Designing an antibody against a bacterial toxin

Our starting design is an antibody Fv, a paired heavy-chain and light-chain variable domain, set against a largely helical face of a bacterial toxin. Nothing here has been assayed: every structure and every effect on binding is a model's prediction.

The target: MAFFLTKKAKDDLKTIARYTHKEWGIRQRDNYLKQLDDVFFSLSIAPEKGLKCDYIRLNYRKFWVGRHIVFYLLIDNLDIEIVRILHESMDIEVHLG

The starting design: VH: EVQLVESGGGLVQPKGSLKLSCAASGFTFSDYSMNWVRQAPGKGLEWVARIKSEAFFYVTYYADSVKDRFTISRDDSQSMLYLQMNNLKTEDTAMYYCVRNFRGYWGQGTSVTVSS VL: DIQMTQSPASLSASVGETVTITCRASGNVKGRLAWFQQKQGKSPQLLVYNANKLKDGVPSRFSGSGSGTQYSLKINSLQPEDFGSYYCQHFSSDSLTFGGGTKLEIK

The predicted pose of the binder on its target:
């Protein structure tokens, strides 16, 4: 079972982790990272849980986790690629562009 | 080709310490969570510990049976996984496997015997 | 904390027979389940992941099925090389859990 993160998605995760740590401390940071990890695993098994967002890019799907939206796509033969993890307040078209 | 090679096993007395190593090759080690799994002689498989990738800040998890005695760690620059085992008990006697669970890659194991 | 109950613990069968090994989870594992084969003196080898996906190179006589809390590994037309131990595995973001194993022996 697999997901992997693009470079931009890894950077998004670092930004989320730093913010969460600063605002609520290490324990809450780790809990939120665990929540994201659980969602990534769940989406890799059942990709249809995410909504199609072809209006942004063909074959992209999105799924909400806390205050963030996980953008992903299926890649060859079973894996998902986590493309971006954007805060719900962001202009998605600008950041997915 | 994905390869995982464990080393550092041996005979040790109860309450002793031992450090296991696993050399990884054939994949981008830093992208993956890594695990230790053990198998006592004639017994089933038992998960021991996990360490997440850098993207998840190297968070670690342990089975209750080894918590506070064992420490999993990694060195991504050298593609190495480690297991520091302290305060060893006879029930820790097992073959220890380095495991990349994604697509089921296991090393050949390194044997640890804890005996007086 | 998910517990995996694997049955039977041992099984005798002849070459050419079809066998089924089952794994029951204490809670819904949502298809996060794999099957491993371990031959004597060797490390475990992945057969099936995500409940029903065959790893490349594994013979098609192996198949996985199930959902929720109940999963099965079916081996059609047993071959001499299929004898050994079989384990189911559940994984989560923080741990792995194994069934107790099934030893498949030649009758």
């Amino acid at each position: 079972m697999a997901f992997f993160l693009t470079k931009k998605a890894k950077d998004d995760l670092k930004t989320i982790a730093r913010y969460t740590h600063k605002e609520w401390g290490i324990r809450q940071r780790d809990n939120y990272l665990k929540q994201l990890d659980d969602v990534f695993f769940s989406l890799s098994i059942a990709p249809e849980k995410g909504l199609k967002c072809d209006y942004i890019r063909l074959n992209y799907r999105k799924f909400w986790v806390g205050r963030h939206i996980v953008f992903y796509l299926l890649i060859d033969n079973l894996d998902i690629e986590i493309v971006r993890i954007l805060h719900e307040s962001m202009d998605i078209e600008v950041h997915l562009g | 080709e994905v390869q995982l090679v464990e080393s550092g096993g041996g005979l040790v007395q109860p309450k002793g310490s031992l450090k296991l190593s696993c050399a990884a090759s054939g994949f981008t080690f830093s992208d993956y969570s890594m695990n230790w799994v053990r198998q006592a002689p004639g017994k089933g498989l038992e998960w021991v510990a996990r360490i997440k990738s850098e993207a998840f800040f190297y968070v670690t998890y342990y089975a209750d049976s080894v918590k506070d005695r064992f420490t999993i760690s990694r060195d991504d620059s050298q593609s190495m996984l480690y297991l520091q085992m302290n305060n060893l008990k006879t029930e820790d006697t097992a073959m220890y496997y380095c495991v990349r669970n994604f697509r089921g890659y296991w090393g050949q194991g390194t044997s640890v015997t804890v005996s007086s | 904390d998910i517990q995996m109950t694997q049955s039977p613990a041992s099984l005798s069968a002849s070459v050419g027979e079809t066998v089924t090994i089952t794994c029951r989870a204490s809670g819904n594992v949502k298809g996060r389940l794999a099957w491993f084969q371990q031959k004597q003196g060797k490390s475990p080898q992945l057969l099936v992941y995500n409940a029903n996906k065959l790893k490349d190179g594994v013979p098609s006589r192996f198949s996985g099925s199930g959902s929720g809390t109940q999963y099965s590994l079916k081996i059609n037309s047993l071959q001499p090389e299929d004898f050994g131990s079989y384990y189911c595995q559940h994984f989560s973001s923080d741990s792995l859990t194994f069934g107790g194993g099934t030893k498949l022996e030649i009758k």

Residues are numbered sequentially along each chain, not by an antibody scheme. Heavy-chain CDR-H2 lays two phenylalanines against the toxin's helices, while CDR-H3 reaches its N-terminus. Salt bridges join heavy-chain Asp31, Lys52 and Arg103 to the toxin's Lys10, Asp37 and Asp79, respectively. The light chain covers the toxin's Lys34, Asp38, Phe41 and Ile45.

Take heavy-chain Phe57→Trp / light-chain Ser93→Asp. The phenylalanine rests on the toxin's Lys14, Ala17 and Arg29; the serine touches its Asp37 and hydrogen-bonds to Asp38. True or false: this mutant binds less well than the start? True, far less well by prediction, with no reliable placement on the toxin. A carboxylate beside two aspartates may be repelled, or tryptophan may be too bulky.

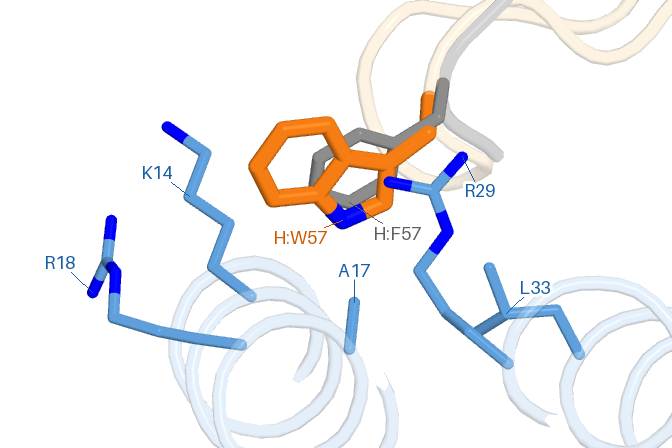
Heavy-chain Phe57→Trp near the toxin's Lys14, Ala17 and Arg29, with the old side chain gray, the new one orange and target residues blue. In every panel, a dashed line is a polar contact in that particular model; the text counts only contacts that most of the models share.

Next is heavy-chain Asp31→Gly / light-chain Ser93→Tyr, replacing the partners of the toxin's Lys10 and Asp38. Where does this mutant stand against the start? About level in predicted binding, so the start stays. Glycine hardly reaches Lys10, and tyrosine lies along the toxin's Leu33, Lys34 and Asp37. Heavy-chain Glu54 gains a salt bridge to the toxin's Lys14, while heavy-chain Lys52 loses its own and Phe56 loses some packing. Gains and losses may cancel.

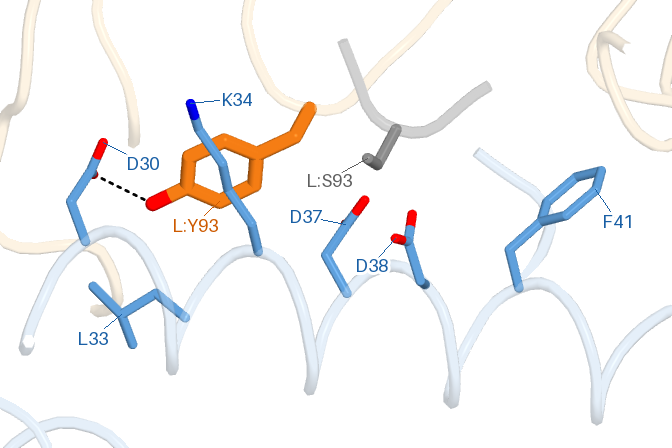
Light-chain Ser93→Tyr with the toxin's Leu33, Lys34, Asp37 and Asp38.

In light-chain Lys30→Ser / Phe91→Leu, the lysine grazes the toxin's Ile45 and the phenylalanine sits against its Phe41. Is this likely to harm binding? No, it is predicted to be neutral, and we leave it behind. Serine still grazes Ile45, while leucine meets the toxin's Met1 instead, apparently an even trade of hydrophobic contacts.

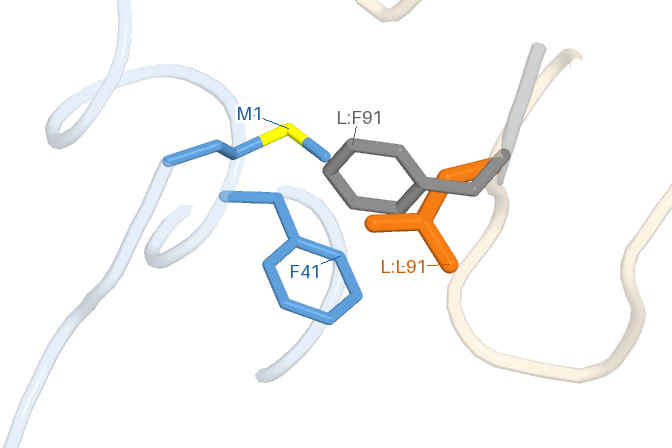
Light-chain Phe91→Leu with the toxin's Met1 and Phe41.

Consider heavy-chain Phe102→Tyr / light-chain Gly31→Asn. The ring covers the toxin's Met1 and Ala2, and the glycine just brushes its Ile45. What would you expect this to do to binding? The model says strengthen it, and both swaps are carried forward. Tyrosine keeps the same partners and asparagine makes no lasting contact, so the contacts leave the gain unexplained.

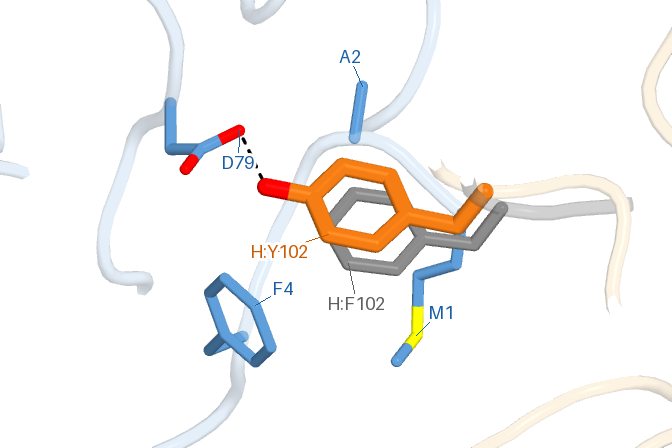
Heavy-chain Phe102→Tyr with the toxin's Met1, Ala2, Phe4 and Asp79.

Heavy-chain Ala55→Ile changes a CDR-H2 residue that only skims the toxin's Leu13. Does it weaken the interaction? Yes, severely in the prediction, which no longer settles on a bound arrangement. This swap comes alone, so the effect is its own. A branched side chain may crowd the helix or distort the loop.

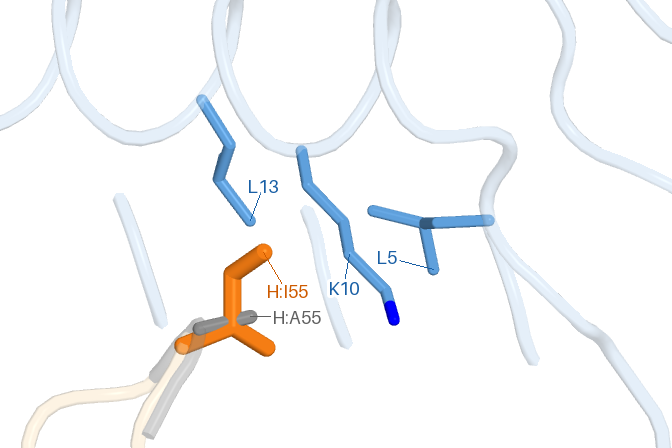
Heavy-chain Ala55→Ile with the toxin's Leu5, Lys10 and Leu13.

Now try heavy-chain Phe56→Ser / light-chain Ser93→Ile. The phenylalanine nestles among the toxin's Phe3, Leu13, Leu33, Asp37 and Phe40; the serine hydrogen-bonds to its Lys34 and Asp38. Is this mutant worth pursuing? No, predicted binding is far worse, and the docking is uncertain. Taking a ring from a hydrophobic pocket and a hydroxyl from polar partners could each be costly.

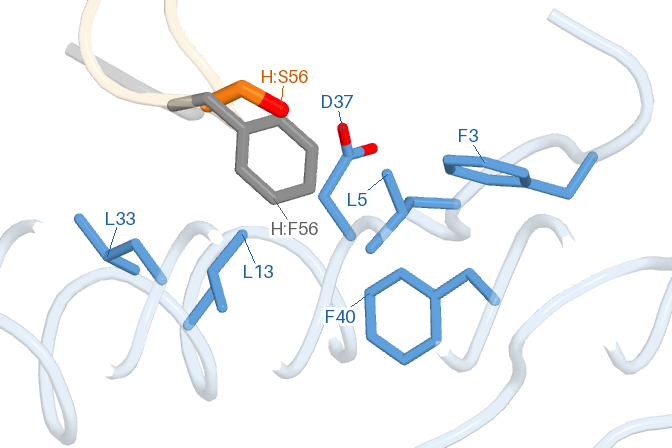
Heavy-chain Phe56→Ser, overlaid on the earlier design's pose, with the toxin's Phe3, Leu13, Leu33 and Phe40.

Heavy-chain Phe57→Gly / light-chain Phe91→Tyr alters one ring lying on the toxin's Ala17, Arg29 and Leu33, and another on its Phe41. True or false: this binds less well than the best design so far? True, the predicted loss is large, and no trustworthy complex emerges. Glycine may loosen CDR-H2, or the added hydroxyl may fit poorly.

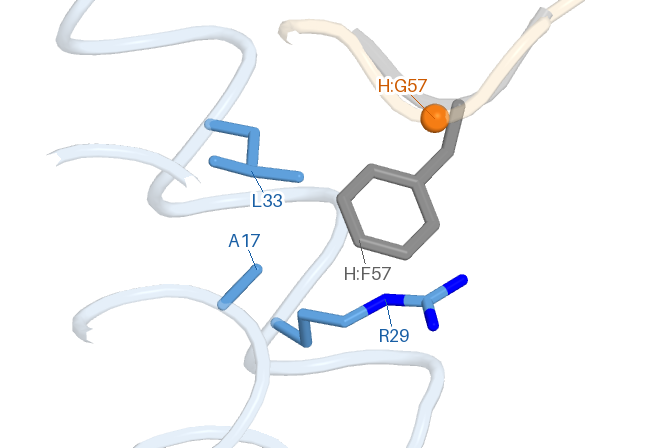
Heavy-chain Phe57→Gly with the toxin's Ala17, Arg29 and Leu33.

With heavy-chain Tyr102→Arg / light-chain Tyr49→Thr, we replace the rings touching the toxin's Met1 and Ala2, and its Leu78, respectively. Where does this stand against the best design so far? Level in the model, so it is set aside. Arginine lies against the toxin's Phe4, and threonine scarcely reaches Met1 and Leu78. Neither position seems to demand a ring.

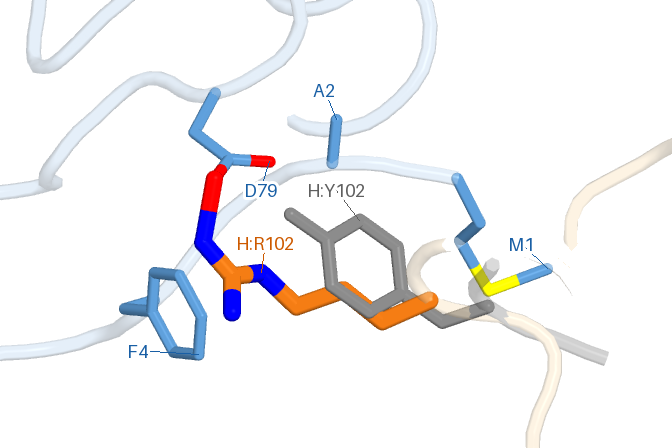
Heavy-chain Tyr102→Arg with the toxin's Met1, Ala2, Phe4 and Asp79.

Take heavy-chain Phe57→Ser / light-chain Leu96→Trp. The phenylalanine still covers the toxin's Ala17, Arg29 and Leu33; the leucine has no regular contact. Is this likely to be harmful? No, it is predicted to help, and we keep both swaps. Serine only brushes the old partners and tryptophan stays off the target, but heavy-chain Glu54 now forms a salt bridge with the toxin's Lys14, and heavy-chain Ala55 meets its Lys10. Perhaps CDR-H2 settles closer, though we cannot credit either swap alone.

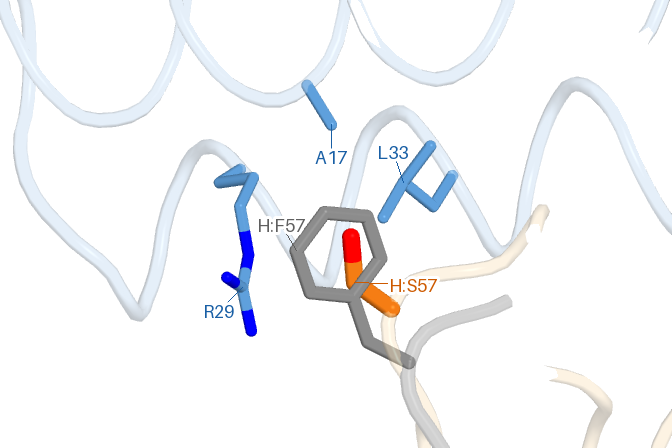
Heavy-chain Phe57→Ser with the toxin's Ala17, Arg29 and Leu33.

In heavy-chain Ala55→Ser / light-chain Tyr49→Phe, the alanine lies against the toxin's Lys10 and the tyrosine is at the fringe of its Met1. What should this do to binding? Weaken it greatly, says the model, which cannot place the mutant with confidence. Since light-chain position 49 has accepted threonine, suspicion falls on heavy-chain position 55, though serine there is not tested alone.

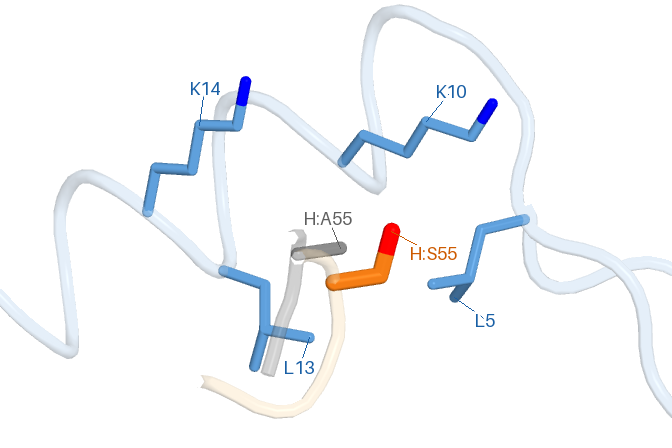
Heavy-chain Ala55→Ser, overlaid on the earlier design's pose, with the toxin's Lys10, Leu13 and Lys14.

Heavy-chain Asp31→Trp / light-chain Ser93→Thr replaces the salt-bridge partner of the toxin's Lys10 and a serine that touches its Asp37 and Phe41 and bonds to Asp38. Does this weaken the interaction? Yes, sharply by prediction, leaving no dependable pose. An earlier mutant tolerated losing that bridge, so tryptophan's bulk or threonine's branching seems a likelier cause.

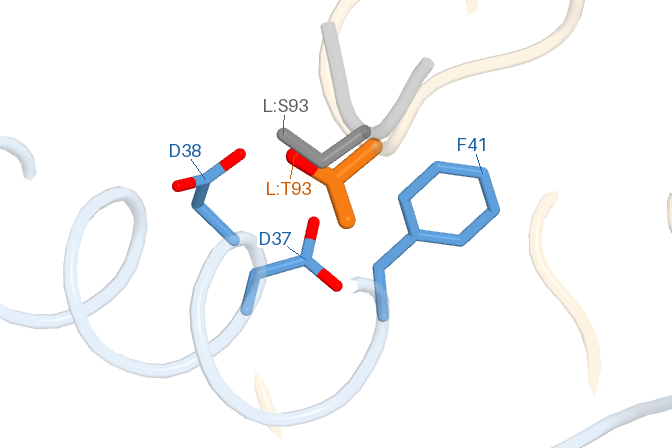
Light-chain Ser93→Thr, overlaid on the earlier design's pose, with the toxin's Asp37, Asp38 and Phe41.

Light-chain Ser92→Lys changes a residue in only glancing contact with the toxin's Phe41. Is it worth pursuing? Yes, it is predicted to bind better and becomes the best design so far. The lysine holds no steady contact, so no direct bond explains this. Positive charge may suit the nearby toxin Asp37 and Asp38, but that is conjecture.

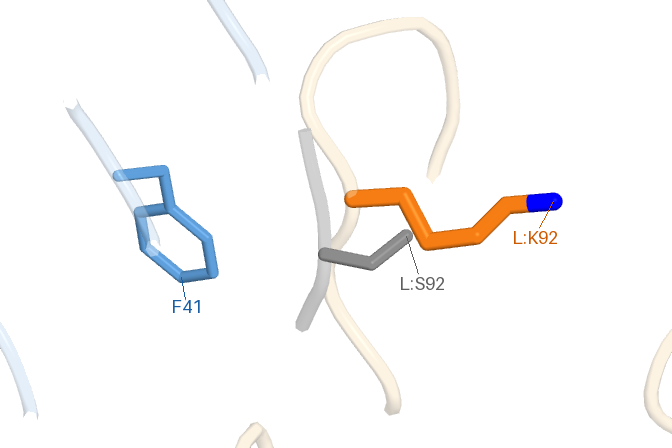
Light-chain Ser92→Lys with the toxin's Phe41.

Heavy-chain Lys52→Arg changes the residue that forms a salt bridge with the toxin's Asp37. True or false: this binds less well than the best design so far? True, and the predicted drop is large. Arginine makes the same bridge, so the contacts do not account for it. Its broader head may fit poorly; conserving charge is no guarantee.

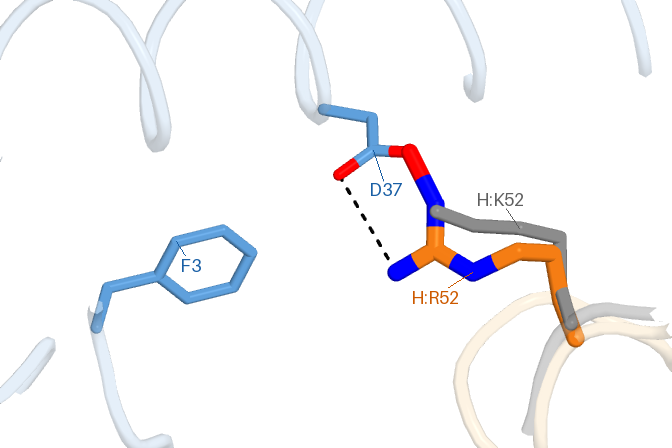
Heavy-chain Lys52→Arg with the toxin's Phe3 and Asp37.

Consider light-chain Tyr49→Asn / Phe91→Trp. At this point the tyrosine rests on the toxin's Leu78, and the phenylalanine hardly touches its Met1. Where does the mutant stand? Level with the best design so far in predicted binding, and it is not kept. Tryptophan reaches the toxin's Phe41 and Ile45, while asparagine gives up Leu78 and only skirts Met1, so the changes may offset each other.

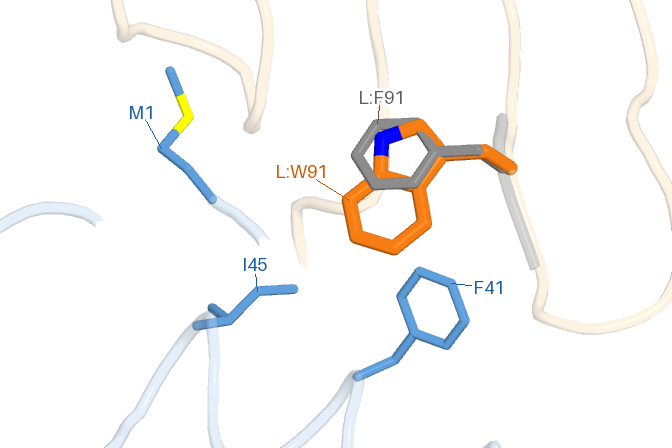
Light-chain Phe91→Trp with the toxin's Met1, Phe41 and Ile45.

In heavy-chain Ser57→Thr / light-chain Arg32→Ser, the serine lightly touches the toxin's Ala17, Arg29 and Leu33, and the arginine leans on its Ile45. Is this likely to be harmful? Yes, predicted binding falls. Threonine meets the toxin's Arg29 and the new serine its Phe41, but heavy-chain Glu54 and Ala55 lose hold of its Lys14 and Lys10. Those contacts arrived with an earlier gain, which suggests that they matter.

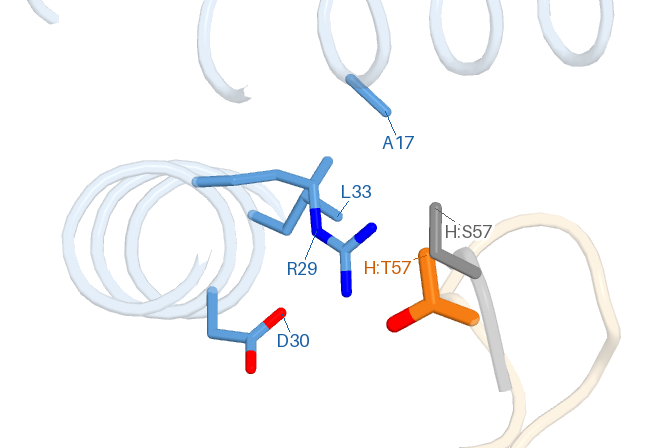
Heavy-chain Ser57→Thr with the toxin's Ala17, Arg29, Asp30 and Leu33.

Now try heavy-chain Ala55→Gln / light-chain Ser93→Tyr. The alanine touches the toxin's Lys10; the serine touches its Asp37 and bonds to Asp38. What would you expect? Much weaker predicted binding, with no convincing complex. This tyrosine was tolerated in an earlier background, while every replacement of Ala55 has fared badly, so glutamine is the stronger suspect.

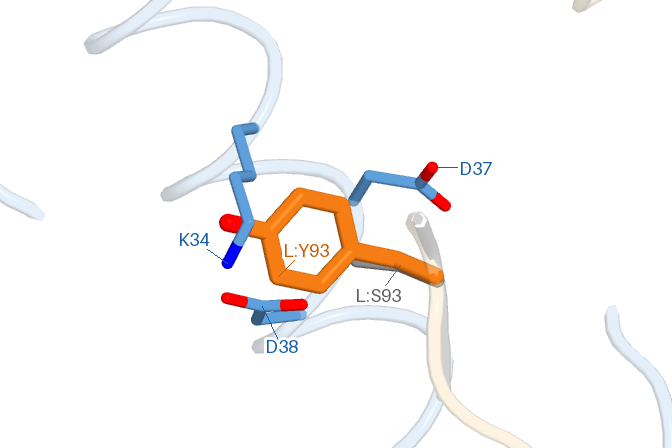
Light-chain Ser93→Tyr, overlaid on the earlier design's pose, with the toxin's Lys34, Asp37 and Asp38.

Heavy-chain Lys52→Ser / Tyr102→Phe replaces the lysine paired with the toxin's Asp37 and a tyrosine that now touches its Ala2 and Phe4 and hydrogen-bonds to Asp79. Does this weaken the interaction? No, it tightens in the model, and both swaps stay. Serine makes no lasting contact, but heavy-chain Arg50 takes over the bridge to Asp37. Phenylalanine lies against the toxin's Ala2, Phe3 and Phe41, heavy-chain Tyr32 meets its Phe4, and light-chain Arg32 pairs with its Asp38. A smaller residue at 52 may make room for this rearrangement, though the swaps are not separated.

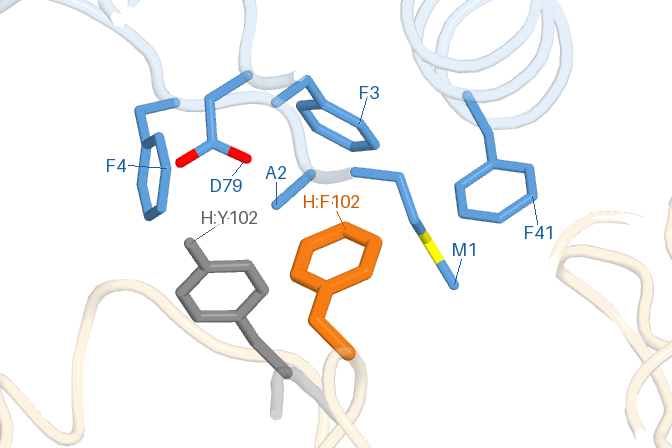
Heavy-chain Tyr102→Phe with the toxin's Ala2, Phe3, Phe4, Phe41 and Asp79.

That mutant is the best overall, with a confidently modelled interface and far better predicted binding than the start. It carries heavy-chain Lys52→Ser / Phe57→Ser and light-chain Gly31→Asn / Ser92→Lys / Leu96→Trp.

The final design: VH: EVQLVESGGGLVQPKGSLKLSCAASGFTFSDYSMNWVRQAPGKGLEWVARISSEAFSYVTYYADSVKDRFTISRDDSQSMLYLQMNNLKTEDTAMYYCVRNFRGYWGQGTSVTVSS VL: DIQMTQSPASLSASVGETVTITCRASGNVKNRLAWFQQKQGKSPQLLVYNANKLKDGVPSRFSGSGSGTQYSLKINSLQPEDFGSYYCQHFKSDSWTFGGGTKLEIK

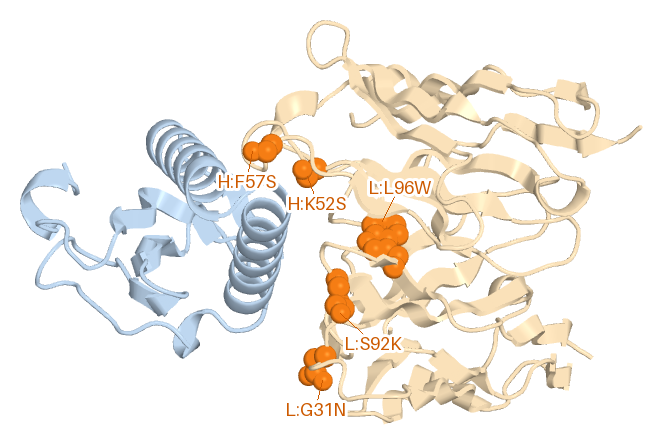
The final complex, with the toxin pale blue, the binder pale orange and side chains that differ from the start as orange spheres.

So what does this toxin want? The predictions favor hydrophobic cover, with heavy-chain Phe56 on the toxin's Phe3, Leu13 and Phe40, and heavy-chain Phe102 and light-chain Phe91 on its Phe41, though those last two positions accept other residues. They favor complementary charges around that cover: heavy-chain Arg50, heavy-chain Arg103 and light-chain Arg32 for the toxin's Asp37, Asp79 and Asp38, and heavy-chain Asp31, heavy-chain Glu54 and light-chain Asp94 for its Lys10, Lys14 and Lys34.

They also favor small residues in CDR-H2, with serine at heavy-chain 52 and 57 and alanine at 55, and a hydrogen-bonding serine at light-chain 93. Lysine at light-chain 92 helps without a steady contact. The clearest things to avoid are isoleucine at heavy-chain 55 and arginine at heavy-chain 52. Other replacements of heavy-chain Ala55, loss of heavy-chain Phe56, and acidic or branched residues at light-chain 93 also look risky, though that evidence comes only from paired swaps.